# Designing a minibinder for a carboxymuconolactone decarboxylase-like protein

The target is a carboxymuconolactone decarboxylase-like domain-containing protein from Sphingomonadales.

Target sequence: MTGPGLAPLADGDIPESLAQVIEAWPYKLHRTLAHSPGTLLKWLPFGEHILRENTLPFREREIAILRVGWNAACAYEWGMHSMVARGGGFEDADFEALCVGAGSEHWAQAEAAIVAGVDDMQARWTISEGVWARLSEHYAPDQLVDLIWLTGNFATISLQLNALRVPLEDGLPPLPEDQPHYTRANRS

Starting binder: MKHLIGIVQMIEFVAKNWDSMSPKAKKDIREKYKELEEILKKIKKGEATEAELKEVFDILNPIIKV

A model of the two together, with the target as the first chain:
């Protein structure tokens, strides 16, 4: 059962304070968040910064974002970021390993630590001592702080997308629900 | 060929969502169109290099704004 959620605002319903925002970010996510204009205005500069000026490199950012979206069963977040990740060089083996998790032999040591860290954060609301040690071997303090910001930001975005039942943009790659590792948390 | 499938998906996304894209995004794509057109022809022929595919990524990724 999907329910109605909140409909994305049409152009005629966009508050004037958000006109430039929606011009730059015309997606159904932003049009739905526009039901709370003040929060959207304050969040967007931060969200843009954490996505595009993050101290983590592109690959580590997309691994974290995609793992968040996978864990949250968020088809919108997965679709947008798997498209971008594949355009940026991700291959089928990367997406398969994202579905498997930190235990996949596909990952470099640093990448496995990212996946394990994301899983800890989403399940435990902290990073376990062993995973922290592994992350600290590969990443500087600013990168560790930014990983946590990134994970929390995209967990919040996935929550908004799922809870508000934001419709998908047209033409997105699907969440791979037929993977053997598609979990009960994603379905129940 | 790492980038090829993803670049095609991004191109198709832009095409499918063109009417909803911002005037600025449309303008940016139009200003880059000659550059894109040359690479798109190479993609159709199977002749695009990884560097050319990365060039398309660099044009489209900021415009898609995920």
């Amino acid at each position: 059962m999907t329910g109605p959620g909140l409909a994305p605002l049409a152009d005629g319903d966009i508050p004037e304070s958000l006109a430039q925002v929606i011009e730059a970010w015309p997606y159904k996510l932003h049009r739905t968040l526009a039901h709370s204009p003040g929060t959207l205005l304050k969040w967007l500069p931060f969200g843009e910064h954490i996505l595009r000026e993050n101290t983590l490199p592109f690959r580590e950012r997309e691994i974290a974002i995609l793992r968040v979206g996978w864990n949250a069963a968020c088809a919108y977040e997965w679709g947008m970021h798997s498209m971008v990740a594949r355009g940026g060089g991700f291959e089928d083996a990367d997406f398969e390993a994202l579905c498997v998790g930190a235990g996949s032999e596909h990952w470099a040591q640093a990448e496995a630590a990212i996946v394990a860290g994301v899983d800890d954060m989403q399940a435990r609301w902290t990073i376990s001592e062993g995973v922290w040690a592994r992350l600290s071997e590969h990443y500087a303090p600013d990168q560790l702080v930014d990983l946590i910001w990134l994970t929390g930001n995209f967990a919040t975005i996935s929550l908004q997308l799922n809870a508000l039942r934001v419709p998908l943009e047209d033409g997105l790659p699907p969440l791979p629900e037929d993977q053997p590792h598609y979990t009960r948390a994603n379905r129940s | 060929m790492k980038h090829l499938i993803g670049i095609v998906q991004m191109i198709e996304f832009v095409a499918k969502n063109w009417d909803s894209m911002s005037p600025k995004a449309k303008k940016d794509i139009r200003e880059k169109y000659k550059e894109l057109e040359e690479i798109l022809k190479k993609i159709k022929k199977g002749e695009a290099t990884e560097a050319e595919l990365k060039e398309v990524f660099d044009i489209l990724n900021p415009i898609i704004k995920v």

All structures and all shifts in binding described here are computational predictions, untested by experiment.

## Helix 3 and helix 1

Q: What happens when the binder takes F57L and I63Y?

A: The model rates this candidate less likely to bind and cannot place it reliably. In the starting design, helix 3 sets F57 against target F58, V84, G87 and G88, while I63 only grazes target Y27. Leucine may cover the first patch poorly, though either substitution could be responsible.

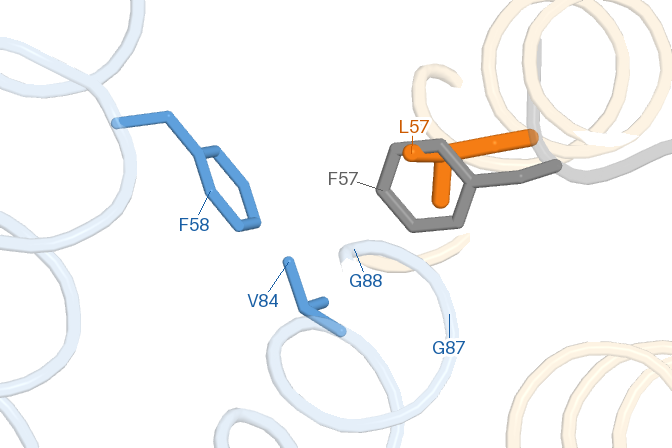
F57L beside target F58, V84, G87 and G88, with the old side chain gray, the new one orange and target residues blue. Dashes in these pictures mark polar contacts in a single prediction; some don't hold up in repeat predictions, and the text doesn't count them.

Q: How do F13I and F57M fare?

A: Binding is predicted to be less likely, with no dependable pose. F13, on helix 1, lies against target Y27, M80, M83, E169 and L172. Removing both rings plausibly costs broad nonpolar contact.

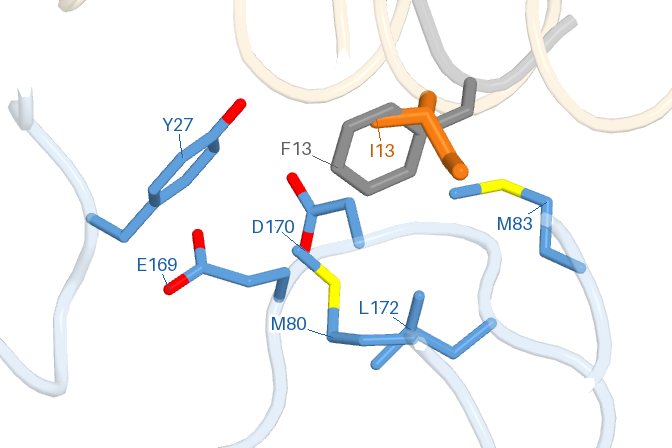
F13I overlaid on the earlier pose, near target Y27, M80, M83 and L172.

Q: What about M10V with F13K?

A: This pair is also less likely to bind, by the model, and its position is uncertain. Valine shortens a side chain that touched target M83, and lysine brings charge to the largely nonpolar surroundings of F13.

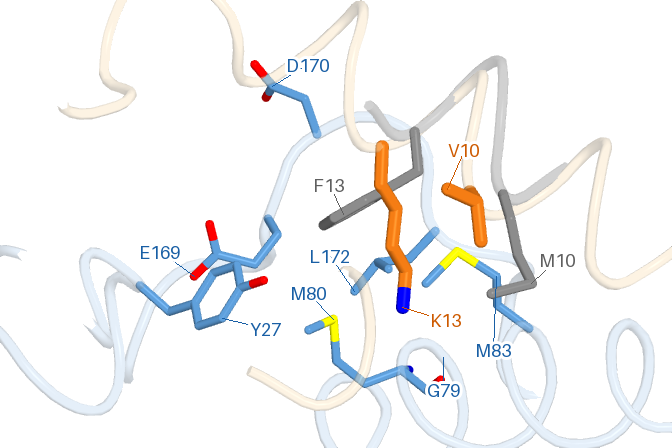
F13K and M10V overlaid on the earlier pose, near target Y27, M80 and M83.

Q: What follows from K2H and F13L?

A: The predicted chance of binding falls, and no reliable complex emerges. Binder K2 rested against target E91. Leucine keeps position 13 hydrophobic, so the ring's shape may matter, although K2H clouds that inference.

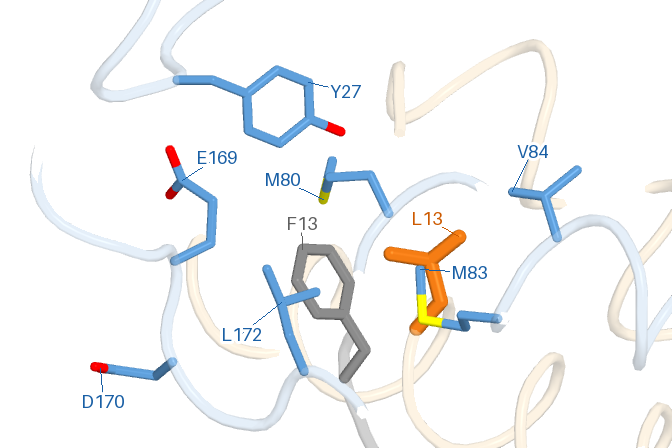
F13L overlaid on the earlier pose, near target Y27, M80, M83 and L172.

## The terminal loops and their neighboring helices

Q: How does the binder respond to M10L, E50D and K65R?

A: It becomes less likely to bind in the model, which finds no convincing placement. M10 touched target M83, K65 lay against target W25, and E50 had no consistent partner. These contacts do not explain why such conservative substitutions do poorly.

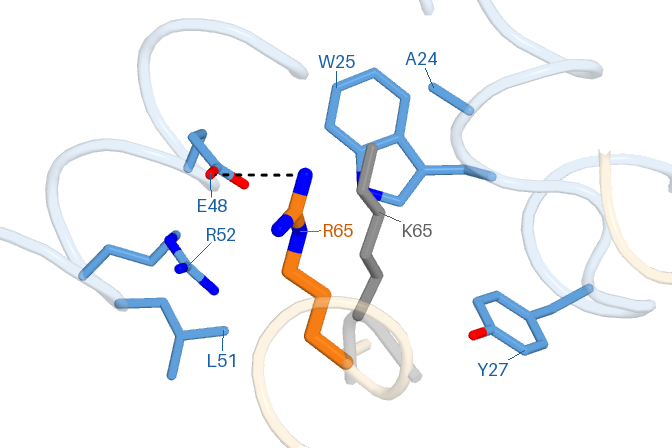
K65R near target W25, E48, L51 and R52.

Q: What do K2N, I7Y and K65F do together?

A: They make binding less likely, by the model, and leave the pose unresolved. The original residues met target E91, G87 and W25, respectively. The new rings might crowd the interface, but none of the substitutions is tested alone.

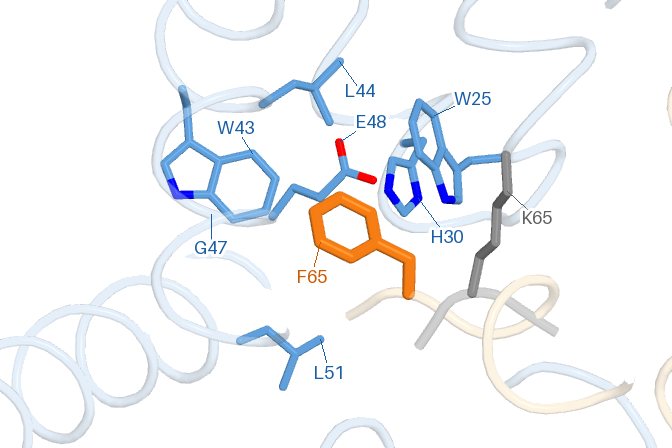
K65F near target W25, H30, W43 and L51.

Q: What is the effect of G6I and Q9I?

A: The model finds binding less likely and offers no trustworthy arrangement. Binder G6 and Q9 both just brush target M83 and R86. A branched side chain may not fit where glycine sat.

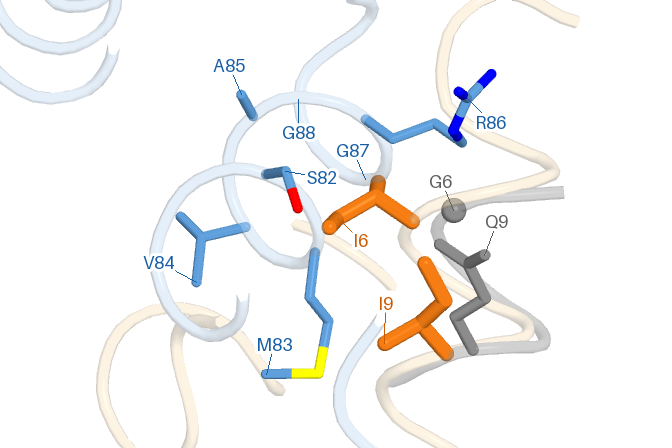
G6I and Q9I overlaid on the earlier pose, near target M83, R86 and G87.

Q: And Q9S with M10Y?

A: This candidate is predicted to be less likely to bind, again without a settled pose. Serine shortens a marginal contact, while tyrosine may fit beside target M83 less readily than flexible methionine.

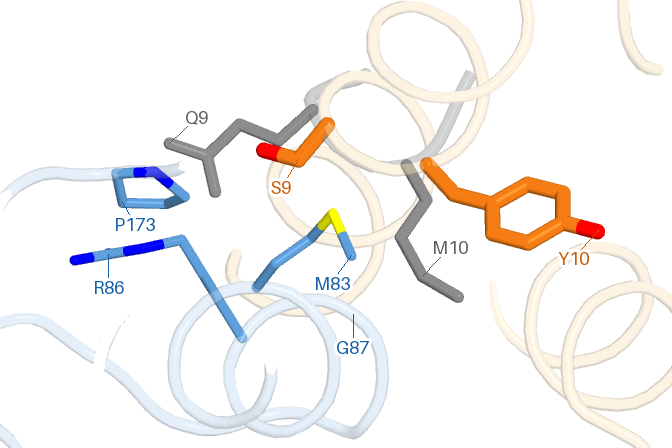
Q9S and M10Y overlaid on the earlier pose, near target M83, R86, G87 and P173.

Q: What comes of F57W and K65L?

A: The candidate is more likely to bind, by the model, and becomes the current lead. W57 keeps the contacts of F57 and adds a hydrogen bond to the backbone of target V84. Residue 65 shifts from target W25 to M80, H81 and V84, a mostly nonpolar patch that plausibly suits leucine, and its backbone hydrogen-bonds to target R52.

Binder Q9 also gains contact with target M83, and M10 and N61 with V84, while V66 leaves target M80. The credit cannot be divided between the substitutions.

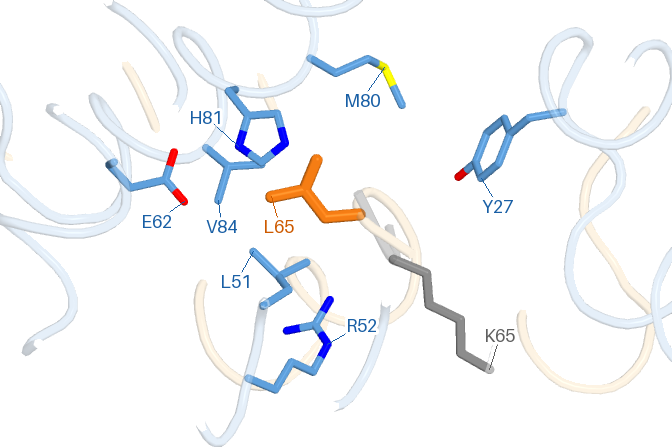
K65L near target L51, R52, M80, H81 and V84.

Q: Starting from this lead, how do I7N and S22F fare?

A: Predicted binding becomes far less likely, and the model cannot position the binder with confidence. I7 lay against target G87, and loop residue S22 against target A24. Either the added polarity at 7 or the bulk at 22 could be disruptive.

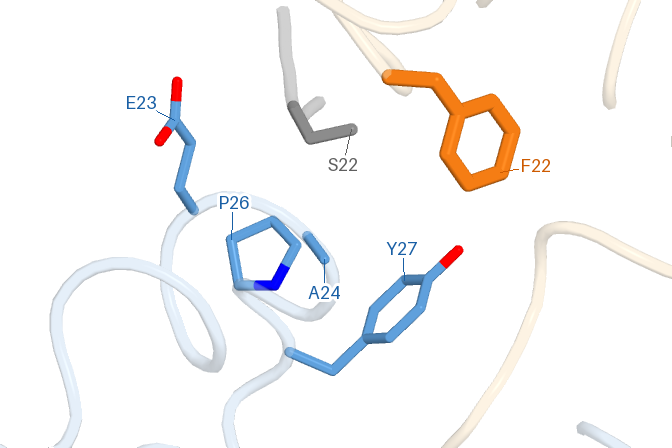
S22F overlaid on the earlier pose, near target E23, A24, P26 and Y27.

Q: What happens with H3Y and N61E?

A: By the model, binding is more likely, and this candidate takes over as the current lead. Y3 covers target G88 and G89, as histidine did. Binder E61 still touches target V84 and now forms a salt bridge with target R52, so complementary charge is a plausible contributor.

The backbones of binder P62 and L65 gain hydrogen bonds to target W25. Binder V66 trades target H30 for W43, and Q9 loses target M83.

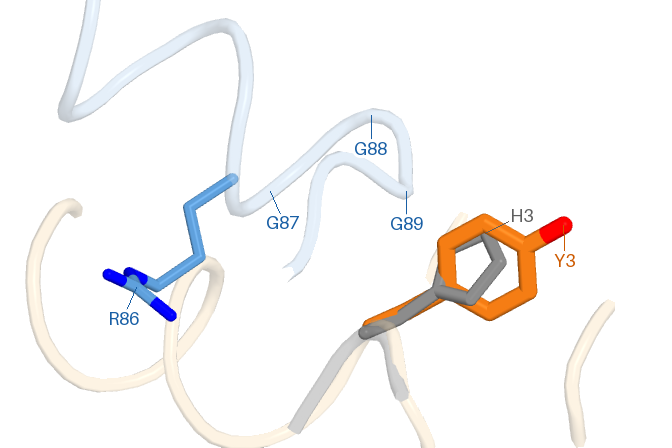
H3Y beside target R86, G87, G88 and G89.

Q: What do Y3F, I5T and L65K bring?

A: The model judges the candidate far less likely to bind. F3 and T5 keep their predecessors' partners, the target's G88 and G89 and its R86. K65, however, keeps target L51 but loses M80, H81, V84 and its backbone hydrogen bonds, and sits near the positive charge of target R52. Binder M10 and E61 also slip off V84. Repulsion and lost packing are reasonable suspects.

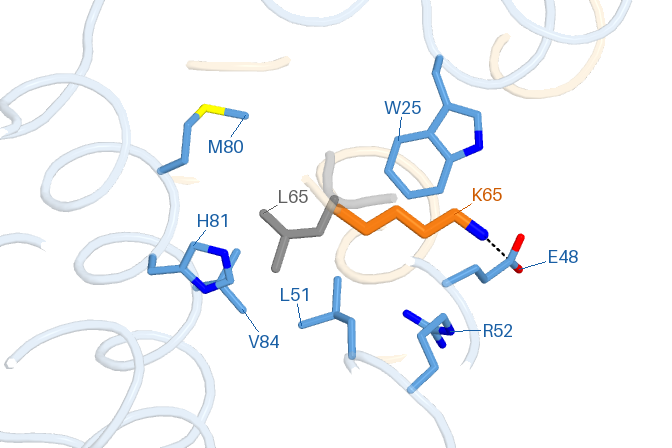
L65K near target L51, R52, M80, H81 and V84.

Q: How about K2L, F13I and V66G?

A: Binding is far less likely in the model, with no credible pose. Leucine removes the charge beside target E91, and isoleucine removes the ring at 13. Glycine strips away the side chain that met target W25 and W43.

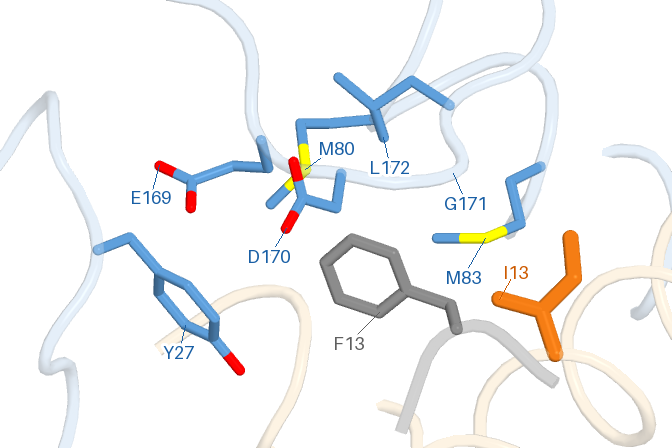
F13I overlaid on the earlier pose, near target Y27, M80, M83 and L172.

## Helix 2 and the central contacts

Q: What results from P23K, K34P and W57F?

A: This combination is predicted to be more likely to bind and is now the current lead. Binder P23 had no steady partner in the previous lead, whereas K23 rests against target E23 and hydrogen-bonds to it through the backbone. Position 34 makes no lasting contact either way. F57 covers the same patch as tryptophan without its hydrogen bond, suggesting that bond is dispensable.

Binder E61 adds a salt bridge to target R61. The backbone bond to target Y27 passes from binder I63 to I64, while M10 loses target M83 and P62 its bond to target W25.

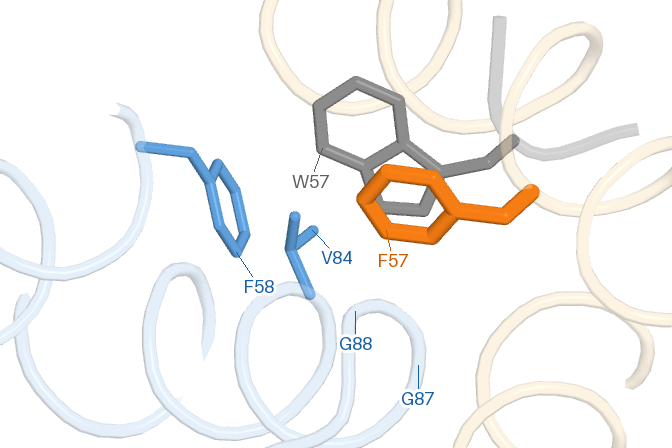
W57F beside target F58, V84, G87 and G88.

Q: What do Y3S and L65Y do?

A: They leave the binder far less likely to bind, by the model. S3 only skims the glycine-rich stretch that tyrosine covered. Y65 gives up target M80 but reaches L51, F58 and E62, hydrogen-bonding to E62. Meanwhile, binder E61 loses its bridge to target R61, and M10 loses target V84. The new contacts apparently do not offset the losses.

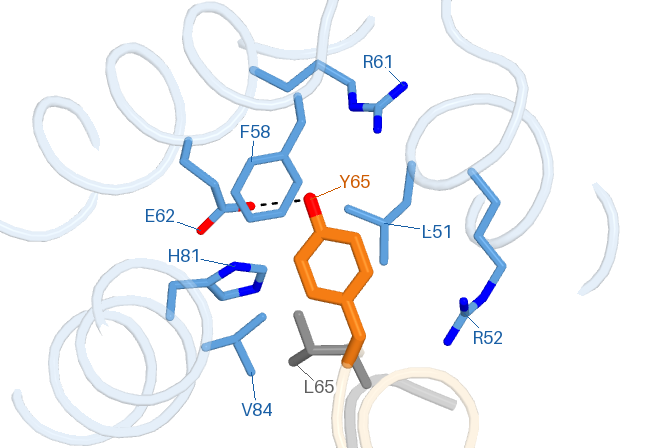
L65Y near target L51, R52, F58, E62, H81 and V84.

Q: How do K16I and D28T turn out?

A: The model makes this candidate more likely to bind, so it becomes the current lead. Binder K16 touched target D170 and G171, while I16 touches only D170. Position 28 has no regular partner before or after. The contacts do not explain the gain.

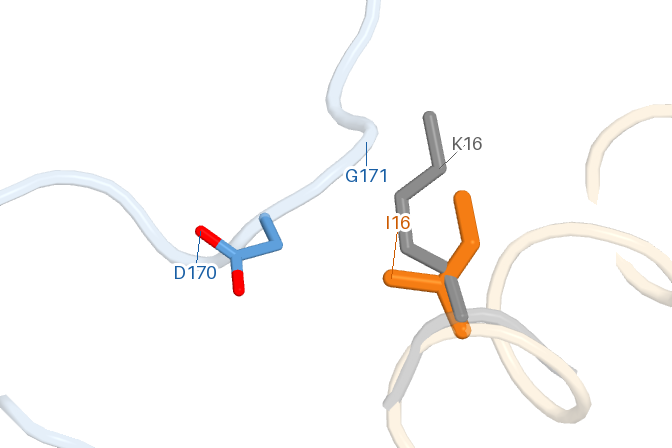
K16I near target D170 and G171.

Q: What happens with Q9R, M10R and E61Q?

A: The candidate is far less likely to bind, according to the model, and has no reliable pose. Q9 lay close to target R86 and M10 against target V84, so arginines may bring repulsion and poorer packing. E61Q removes the charge that paired with target R52 and R61.

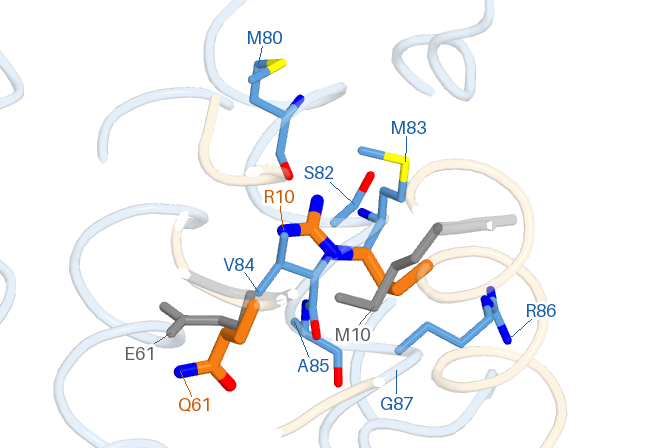
M10R and E61Q overlaid on the earlier pose, near target M83, V84 and R86.

## What this target wants from a binder

The best design carries H3Y, K16I, P23K, D28T, K34P, N61E and K65L. By the model, it is far more likely to bind than the starting design, and its interface is predicted with confidence.

Final sequence: MKYLIGIVQMIEFVAINWDSMSKKAKKTIREKYPELEEILKKIKKGEATEAELKEVFDILEPIILV

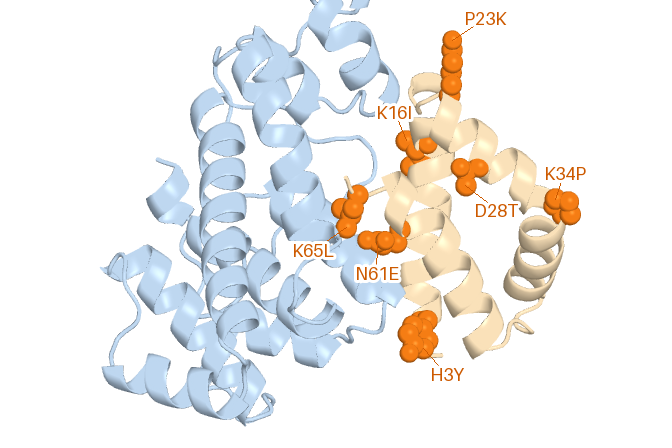
The final complex, with the target pale blue, the binder pale orange and side chains that differ from the start as orange spheres.

Because substitutions always came in groups, each preference is an inference. The predictions favor aromatic rings at binder position 13, against target Y27, M80, M83 and L172, and at 57, against target F58, V84, G87 and G88. They also favor tyrosine at 3 over target G88 and G89, and an acidic side chain at 61 between target R52 and R61. Leucine suits position 65 beside target M80, H81 and V84, with M10 and I64 adding nonpolar contact nearby.

The predictions disfavor losing the ring at 13 or 57, shrinking residue 3 or neutralizing E61. They also argue against positive charge at 9 and 10, and against a basic or aromatic side chain at 65.